Student: The target is a discoidin domain-containing protein from Undibacterium, possibly just one domain of it: MVSGVLPRTVAKVIAYDSQTVSDGAANVLNDNPMNAWTSADSAFPHYLTVDLGGVRQVNGLSYLPKQEARSNIYEGNIANYQVLVSLDAINWSLMGQGSWAKTISMSSVNFSTVNARYVKLLALSEVNGGRVVSAAEVRVLGS

The starting binder is this nanobody: QVQLQESGGGLVQPGGSLRLSCAASGTISLKYVSGWYRQAPGKERELVASIFSNGTTSYAESVEGRFTISRDNVKNTLYLQMNSLKPEDTAMYYCRDFVTESWGQGTQVTVSS

The predicted pose of the binder on its target:
Amino acid sequence: MVSGVLPRTVAKVIAYDSQTVSDGAANVLNDNPMNAWTSADSAFPHYLTVDLGGVRQVNGLSYLPKQEARSNIYEGNIANYQVLVSLDAINWSLMGQGSWAKTISMSSVNFSTVNARYVKLLALSEVNGGRVVSAAEVRVLGS
Amino acid sequence: QVQLQESGGGLVQPGGSLRLSCAASGTISLKYVSGWYRQAPGKERELVASIFSNGTTSYAESVEGRFTISRDNVKNTLYLQMNSLKPEDTAMYYCRDFVTESWGQGTQVTVSS
């Protein structure tokens, strides 16, 4: 079993603050690390909300930065983040927070298992102090 | 349900100041993330300032150095201090809770001589 990644075929991105024409938010769920979500160049937070398609036991989230070669391979990497969960998209609980390091590899946060249907990833800063974030994959972890 | 009510808008001359308030009711998550948007006629709604649960703030480039976001957790109220106002700051200003994705009703700011 791949690291407790919850089913992705029934999951959808149902909200986001912004995206570019070529780099839509839905790309974080398509298991193609060669495309990505990219936010607009705007003030933080940048975020997306995933509907898991049903109530699941959630215990983490992993984040894969944009993988395309470019002059700065860490451009758009999320640094400060928060992960919130909800059963009803009205009442939310903060389950994870921190700062991810500069890397092209997957970064993760784990937390105590909770029942949730909705998961929100809030990006609060970018690793170089930029205003744009990106994500190739966002994976919700659990059982 | 969170309700958000803005106040403090009005007519002001260029170079003037205004302070907007947004009163929130209901229960907000422990890690409150909120901000101010604005929308000028014929333009898209634009995030101008935000404040996070850890006290970190973010500003649009067009208002940085002139606008200051702050929050009073006892009163459950968000503020936007707007200094050195310019005609291009004319817009309807909206309060936003990013956790519940709730909007306020808006308050009009008009900067005109």
């Amino acid at each position: 079993m791949v690291s407790g990644v919850l089913p992705r075929t029934v999951a959808k991105v149902i909200a986001y603050d912004s995206q570019t024409v070529s780099d839509g938010a839905a790309n974080v769920l398509n298991d193609n690390p060669m495309n990505a979500w990219t936010s607009a160049d705007s003030a933080f937070p940048h975020y997306l909300t995933v509907d898991l398609g049903g109530v699941r036991q959630v215990n983490g989230l992993s984040y894969l930065p944009k993988q395309e070669a470019r002059s700065n391979i860490y451009e758009g990497n999320i640094a400060n983040y928060q992960v919130l969960v909800s059963l009803d998209a009205i009442n939310w609980s903060l389950m994870g927070q921190g700062s991810w390091a500069k890397t092209i590899s997957m970064s993760s946060v784990n937390f105590s298992t909770v029942n949730a249907r909705y998961v929100k990833l809030l990006a609060l800063s970018e690793v170089n102090g930029g205003r744009v974030v990106s994500a190739a994959e966002v994976r919700v972890l659990g059982s | 349900q969170v309700q958000l009510q803005e106040s403090g808008g009005g007519l002001v001359q260029p170079g003037g100041s205004l302070r907007l308030s947004c009163a929130a009711s209901g229960t907000i998550s422990l890690k409150y993330v909120s901000g101010w948007y604005r929308q000028a006629p014929g333009k898209e709604r634009e995030l101008v300032a935000s404040i996070f649960s850890n006290g970190t703030t973010s500003y649009a480039e067009s208002v940085e150095g002139r606008f200051t976001i702050s929050r009073d957790n006892v009163k459950n109220t968000l503020y936007l201090q707007m200094n050195s106002l310019k005609p291009e700051d004319t817009a309807m200003y909206y309060c936003r809770d990013f956790v519940t994705e709730s909007w306020g009703q808006g308050t009009q700011v008009t900067v005109s001589s």

Where do they meet?

Tutor: Numbering each chain sequentially, without an antibody scheme, the nanobody's CDR2 lies against target loop residues Phe44, Pro45, Leu124 and Arg131. Its CDR3 reaches target strand residues Tyr47, Leu84 and Lys120, plus nearby Trp92. All structures and binding outcomes here are computed predictions, not measurements.

Student: The first design mutates binder Ile28 to Thr and Phe98 to His. Ile28 has no steady contact, while Phe98 rests against target Pro45 and Tyr47. Should I worry about binding?

Tutor: Yes, it is predicted to worsen, so the start remains the incumbent, our best so far. No reliable pose emerges, and the loss can't be assigned to either mutation.

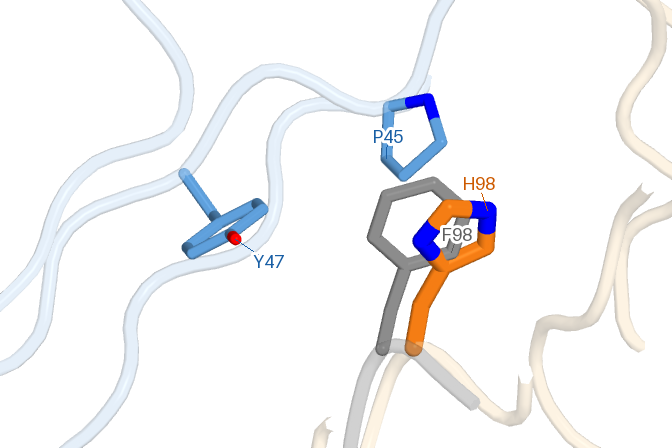
Binder Phe98 to His, with the old side chain gray, the new one orange, and target Pro45 and Tyr47 blue. In every panel, a dashed line is a polar contact in that particular model; a bond that most other predictions lack is treated as absent in the text.

Student: Next, Phe98 to His comes with Thr56 to Ala, at another binder position without steady contact. The effect?

Tutor: Negative, and strongly so in the prediction. The binder can't be placed with confidence, so contacts offer no explanation.

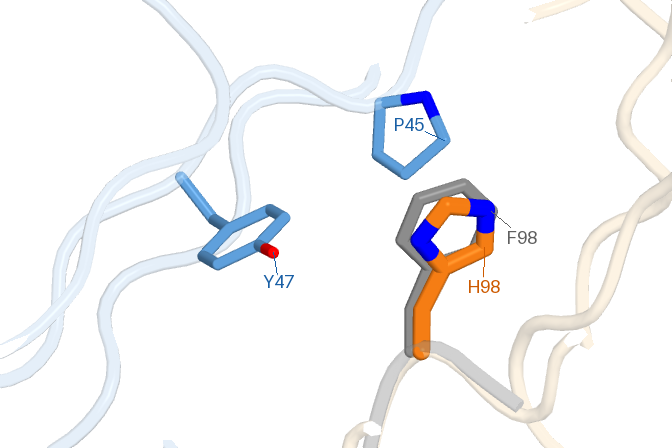
Binder Phe98 to His, beside target Pro45 and Tyr47.

Student: Binder Ser58 touches target Phe44 and hydrogen-bonds to its backbone. How would you characterise Ser58 to Asn?

Tutor: Unfavourable: predicted binding suffers. The new pose is uncertain, but the longer amide may not fit where a small hydroxyl reaches the backbone.

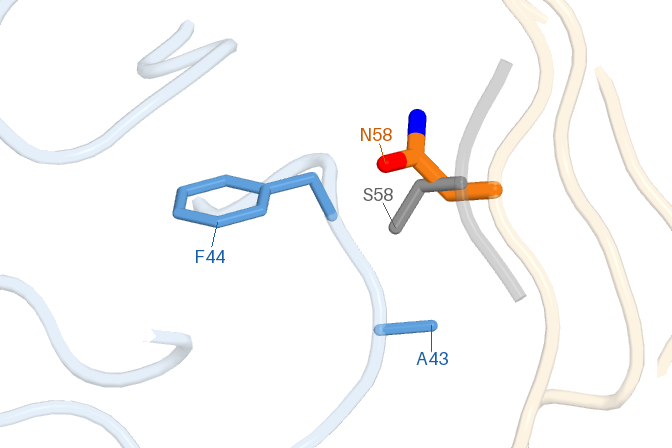
Binder Ser58 to Asn, beside target Ala43 and Phe44.

Student: Binder Tyr59 bonds through its backbone to target Arg131, and Phe98 still meets target Pro45 and Tyr47. Might Tyr59 to Phe with Phe98 to Tyr wreck binding?

Tutor: Yes, it is predicted to be far worse, with no dependable pose. An added hydroxyl could crowd position 98, though this pair doesn't isolate that.

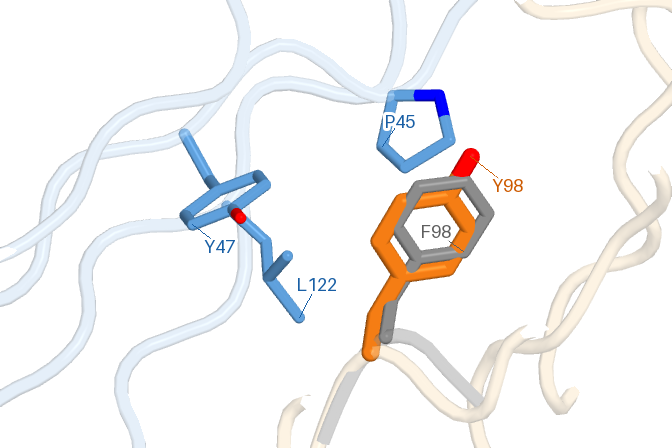
Binder Phe98 to Tyr, beside target Pro45, Tyr47 and Leu122.

Student: Now Tyr59 to Leu, at that Arg131 contact, with Val99 to Ile. Binder Val99 lies against target Leu84 and Trp92, with a backbone hydrogen bond to the latter. In a word?

Tutor: Positive. Predicted binding improves, and both mutations enter the incumbent. The new residues keep the same contacts, backbone bonds included. Isoleucine may fill the hydrophobic patch more fully, but either mutation could be responsible.

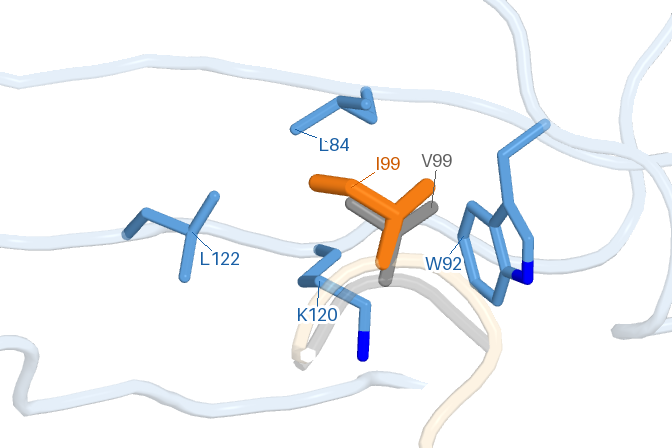
Binder Val99 to Ile, beside target Leu84, Trp92, Lys120 and Leu122.

Student: Binder Tyr32 has no steady target contact. Characterise Tyr32 to Leu.

Tutor: Favourable: modelled binding improves, and Leu32 is carried forward. It only grazes target Leu84, which explains little, though a smaller aliphatic group may suit that hydrophobic edge better.

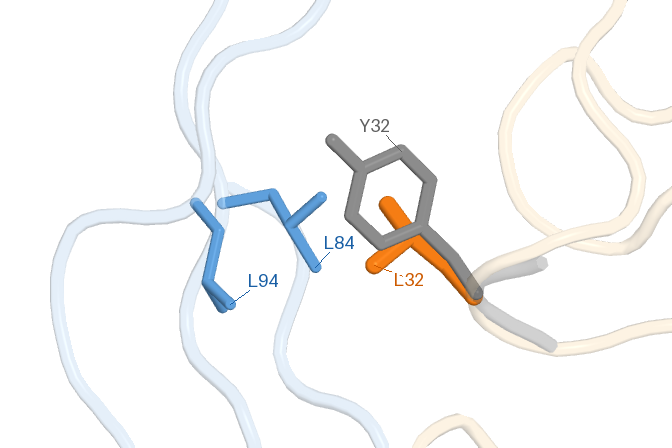
Binder Tyr32 to Leu, beside target Leu84 and Leu94.

Student: Binder Phe52 sits against target Phe44 and Leu124, and binder Ser53 hydrogen-bonds to target Gln82. Should Phe52 to Tyr with Ser53 to His worry me?

Tutor: Yes, predicted binding falls sharply, and no trustworthy pose remains. Both side chains grow, so crowding or loss of the serine's bond is plausible.

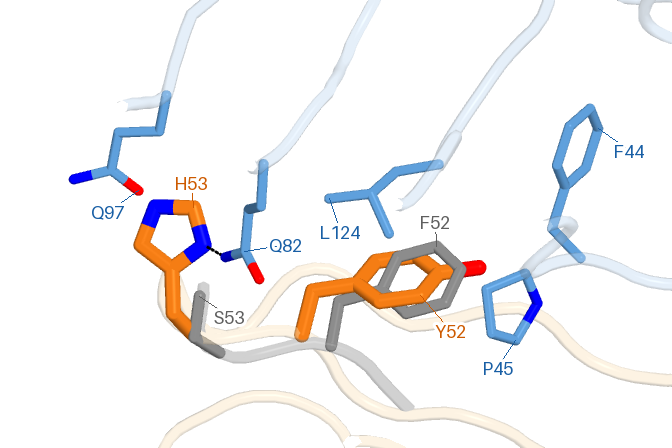
Binder Phe52 to Tyr and Ser53 to His, beside target Phe44, Pro45, Gln82 and Leu124.

Student: In the incumbent, Val33 contacts target Pro45, while Leu59 now just brushes target Ala43 and Arg131. A verdict on Val33 to Ala with Leu59 back to Tyr?

Tutor: Positive, by a large predicted margin, making this the incumbent. Ala33 skims target Leu122, and Tyr59 makes the backbone bond to target Arg131. Binder Phe52 gains target Pro45, while binder Glu101 trades its hydrogen bond to target Thr49 for one to Tyr47. A smaller residue at 33 may let its neighbours settle closer, but the two mutations aren't separated.

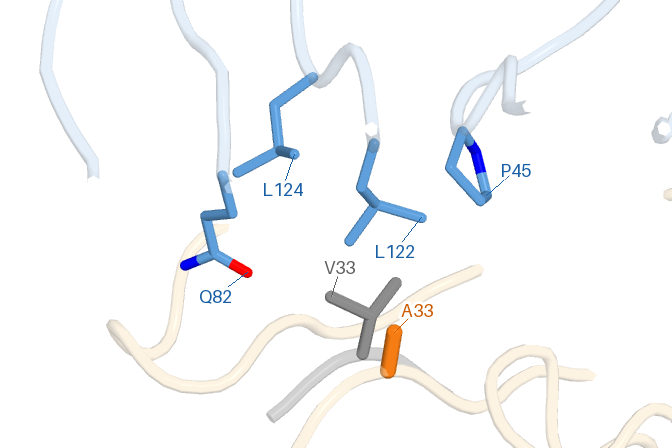
Binder Val33 to Ala, beside target Pro45, Gln82, Leu122 and Leu124.

Student: Binder Ile99 now nestles against target Leu84, Trp92 and Lys120. How would you describe Ile99 to Glu?

Tutor: Very unfavourable: computed binding suffers badly, and the pose is unresolved. Despite the nearby lysine, burying a carboxylate against leucine and tryptophan is probably too costly.

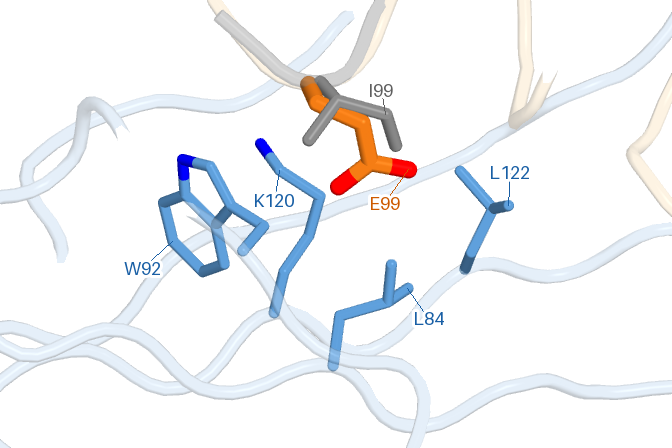
Binder Ile99 to Glu, laid onto the earlier design's pose beside target Leu84, Trp92, Lys120 and Leu122.

Student: Binder Ser50 hydrogen-bonds to the backbone of target Phe44. Is Ser50 to Val cause for concern?

Tutor: Yes, binding is expected to be much weaker, with no convincing placement. Valine has no hydroxyl to make that bond, and its branched side chain may also crowd the loop.

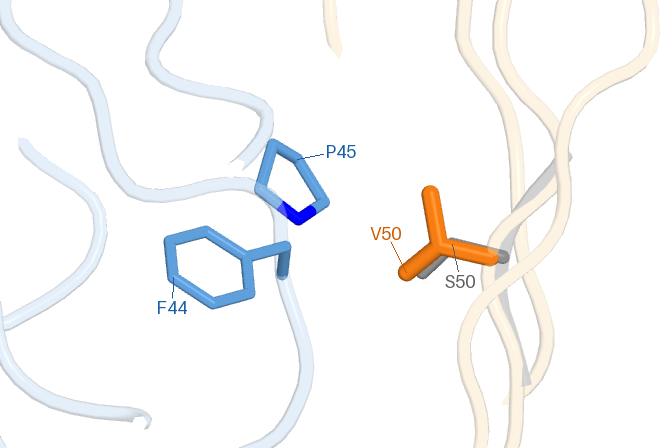
Binder Ser50 to Val, laid onto the earlier design's pose beside target Phe44 and Pro45.

Student: What about Phe98 to His alone, on this incumbent? The phenylalanine still touches target Pro45 and Tyr47. In a word?

Tutor: Positive. Predicted binding improves, and His98 joins the incumbent. It keeps only the Pro45 contact. Binder Ile99 gains target Leu122 and a backbone bond to target Lys120, while binder Glu101 loses its salt bridge to that lysine. The smaller ring may let CDR3 reseat. The earlier His98 designs had a different background and an extra mutation each, and either could explain their losses.

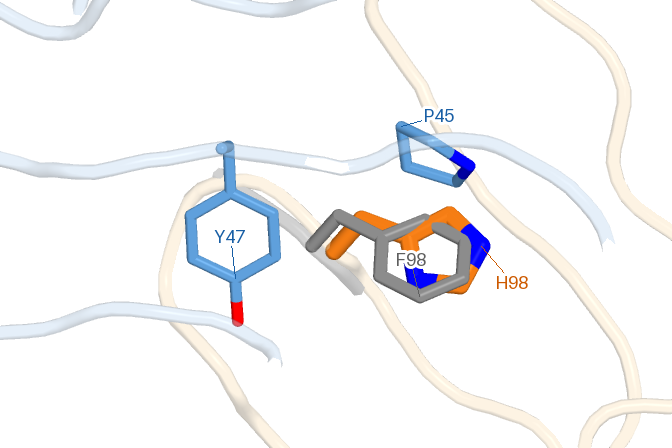
Binder Phe98 to His, beside target Pro45 and Tyr47.

Student: Binder Leu32 now leans on target Leu84 and Trp92, and binder Asn54 scarcely reaches target Gln82 and Leu124. Characterise Leu32 to Tyr with Asn54 to Arg.

Tutor: Unfavourable: predicted binding drops steeply, leaving no reliable pose. That fits the earlier preference for leucine at 32, although the long, charged arginine could also contribute.

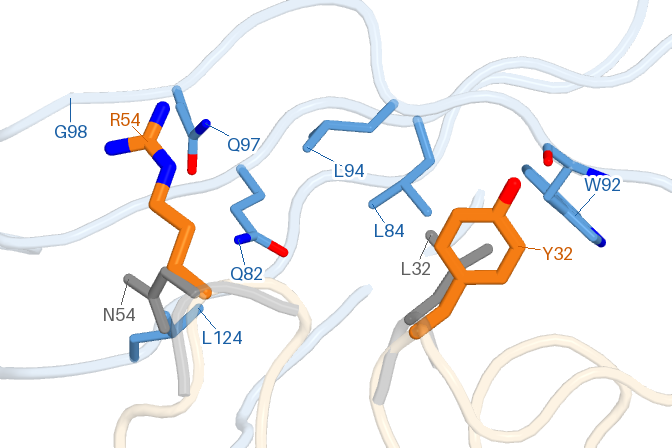
Binder Leu32 to Tyr and Asn54 to Arg, laid onto the earlier design's pose beside target Gln82, Leu84, Trp92 and Leu124.

Student: Binder Phe52 contacts target Phe44, Pro45 and Leu124. Should I be uneasy about Phe52 to Leu?

Tutor: Yes, binding is predicted to worsen greatly. The new contacts are uncertain, but hydrophobicity alone seems insufficient. A flat aromatic ring probably covers those residues better.

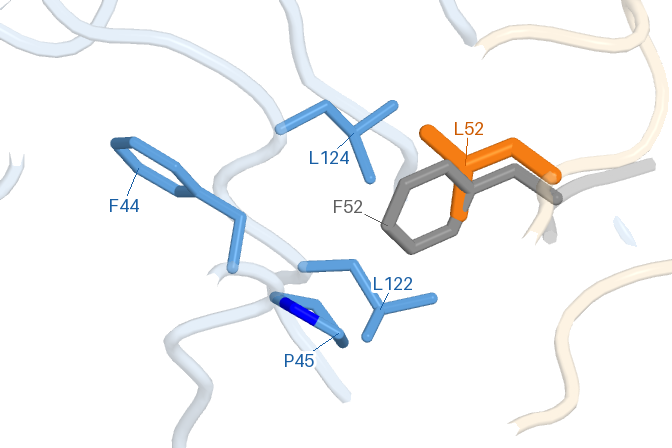
Binder Phe52 to Leu, beside target Phe44, Pro45, Leu122 and Leu124.

Student: Binder His98 rests on target Pro45. Your word for His98 to Trp?

Tutor: Negative, with a large predicted loss and no settled pose. The indole is probably too bulky, consistent with this position preferring a compact ring.

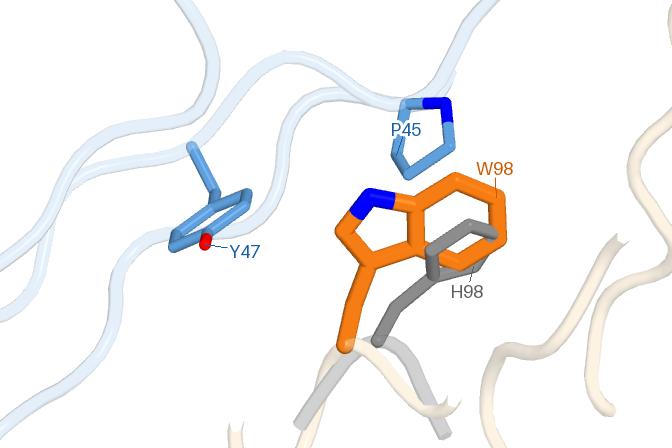
Binder His98 to Trp, beside target Pro45 and Tyr47.

Student: Characterise His98 to Phe, at that Pro45 contact, with Glu101 to Asp. Binder Glu101 both touches and hydrogen-bonds to target Tyr47.

Tutor: Unfavourable: modelled binding suffers heavily. Phe98 contacts target Pro45 and Tyr47 and bonds through its backbone to target Lys120. Asp101 keeps the Tyr47 contacts and forms a salt bridge with that lysine. However, binder Tyr59 loses its bond to target Arg131, and binder Ile99 loses target Leu122. The local gains may come at the expense of the overall fit.

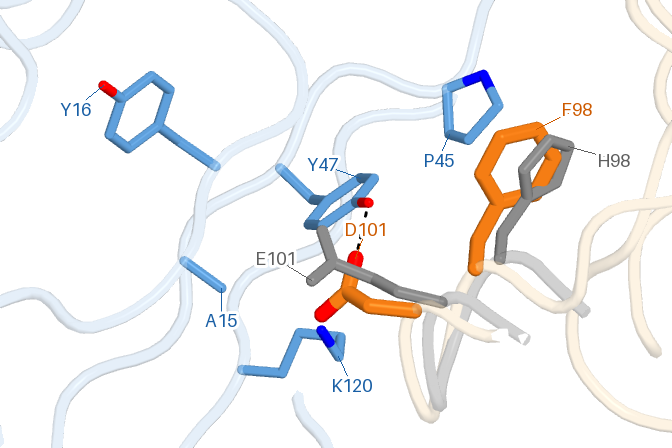
Binder His98 to Phe and Glu101 to Asp, beside target Pro45, Tyr47 and Lys120.

Student: Which design is best overall?

Tutor: The one carrying Tyr32 to Leu, Val33 to Ala, Phe98 to His and Val99 to Ile, predicted to bind far better than the start: QVQLQESGGGLVQPGGSLRLSCAASGTISLKLASGWYRQAPGKERELVASIFSNGTTSYAESVEGRFTISRDNVKNTLYLQMNSLKPEDTAMYYCRDHITESWGQGTQVTVSS

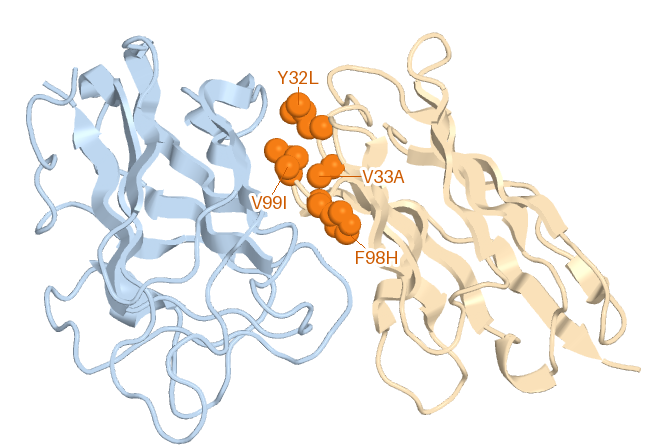
The final complex, with the target pale blue, the binder pale orange, and side chains that differ from the start as orange spheres.

Student: So what does this target want from a binder?

Tutor: In CDR2, the predictions favour serines at 50 and 58, bonding to the backbone of target Phe44, and phenylalanine at 52 against target Phe44, Pro45 and Leu124. The best design also keeps Ser53 bonded to target Gln82, Tyr59 to target Arg131, and Arg96 and Glu101 to target Tyr47, though none is tested alone.

Against target Leu84 and Trp92, they favour aliphatic side chains at binder positions 32 and 99. They also favour compact histidine at 98 in this background, and possibly alanine at 33. They argue against a negative charge at 99, bulky rings at 32 or 98, leucine at 52, and larger replacements for the serines at 50 and 58.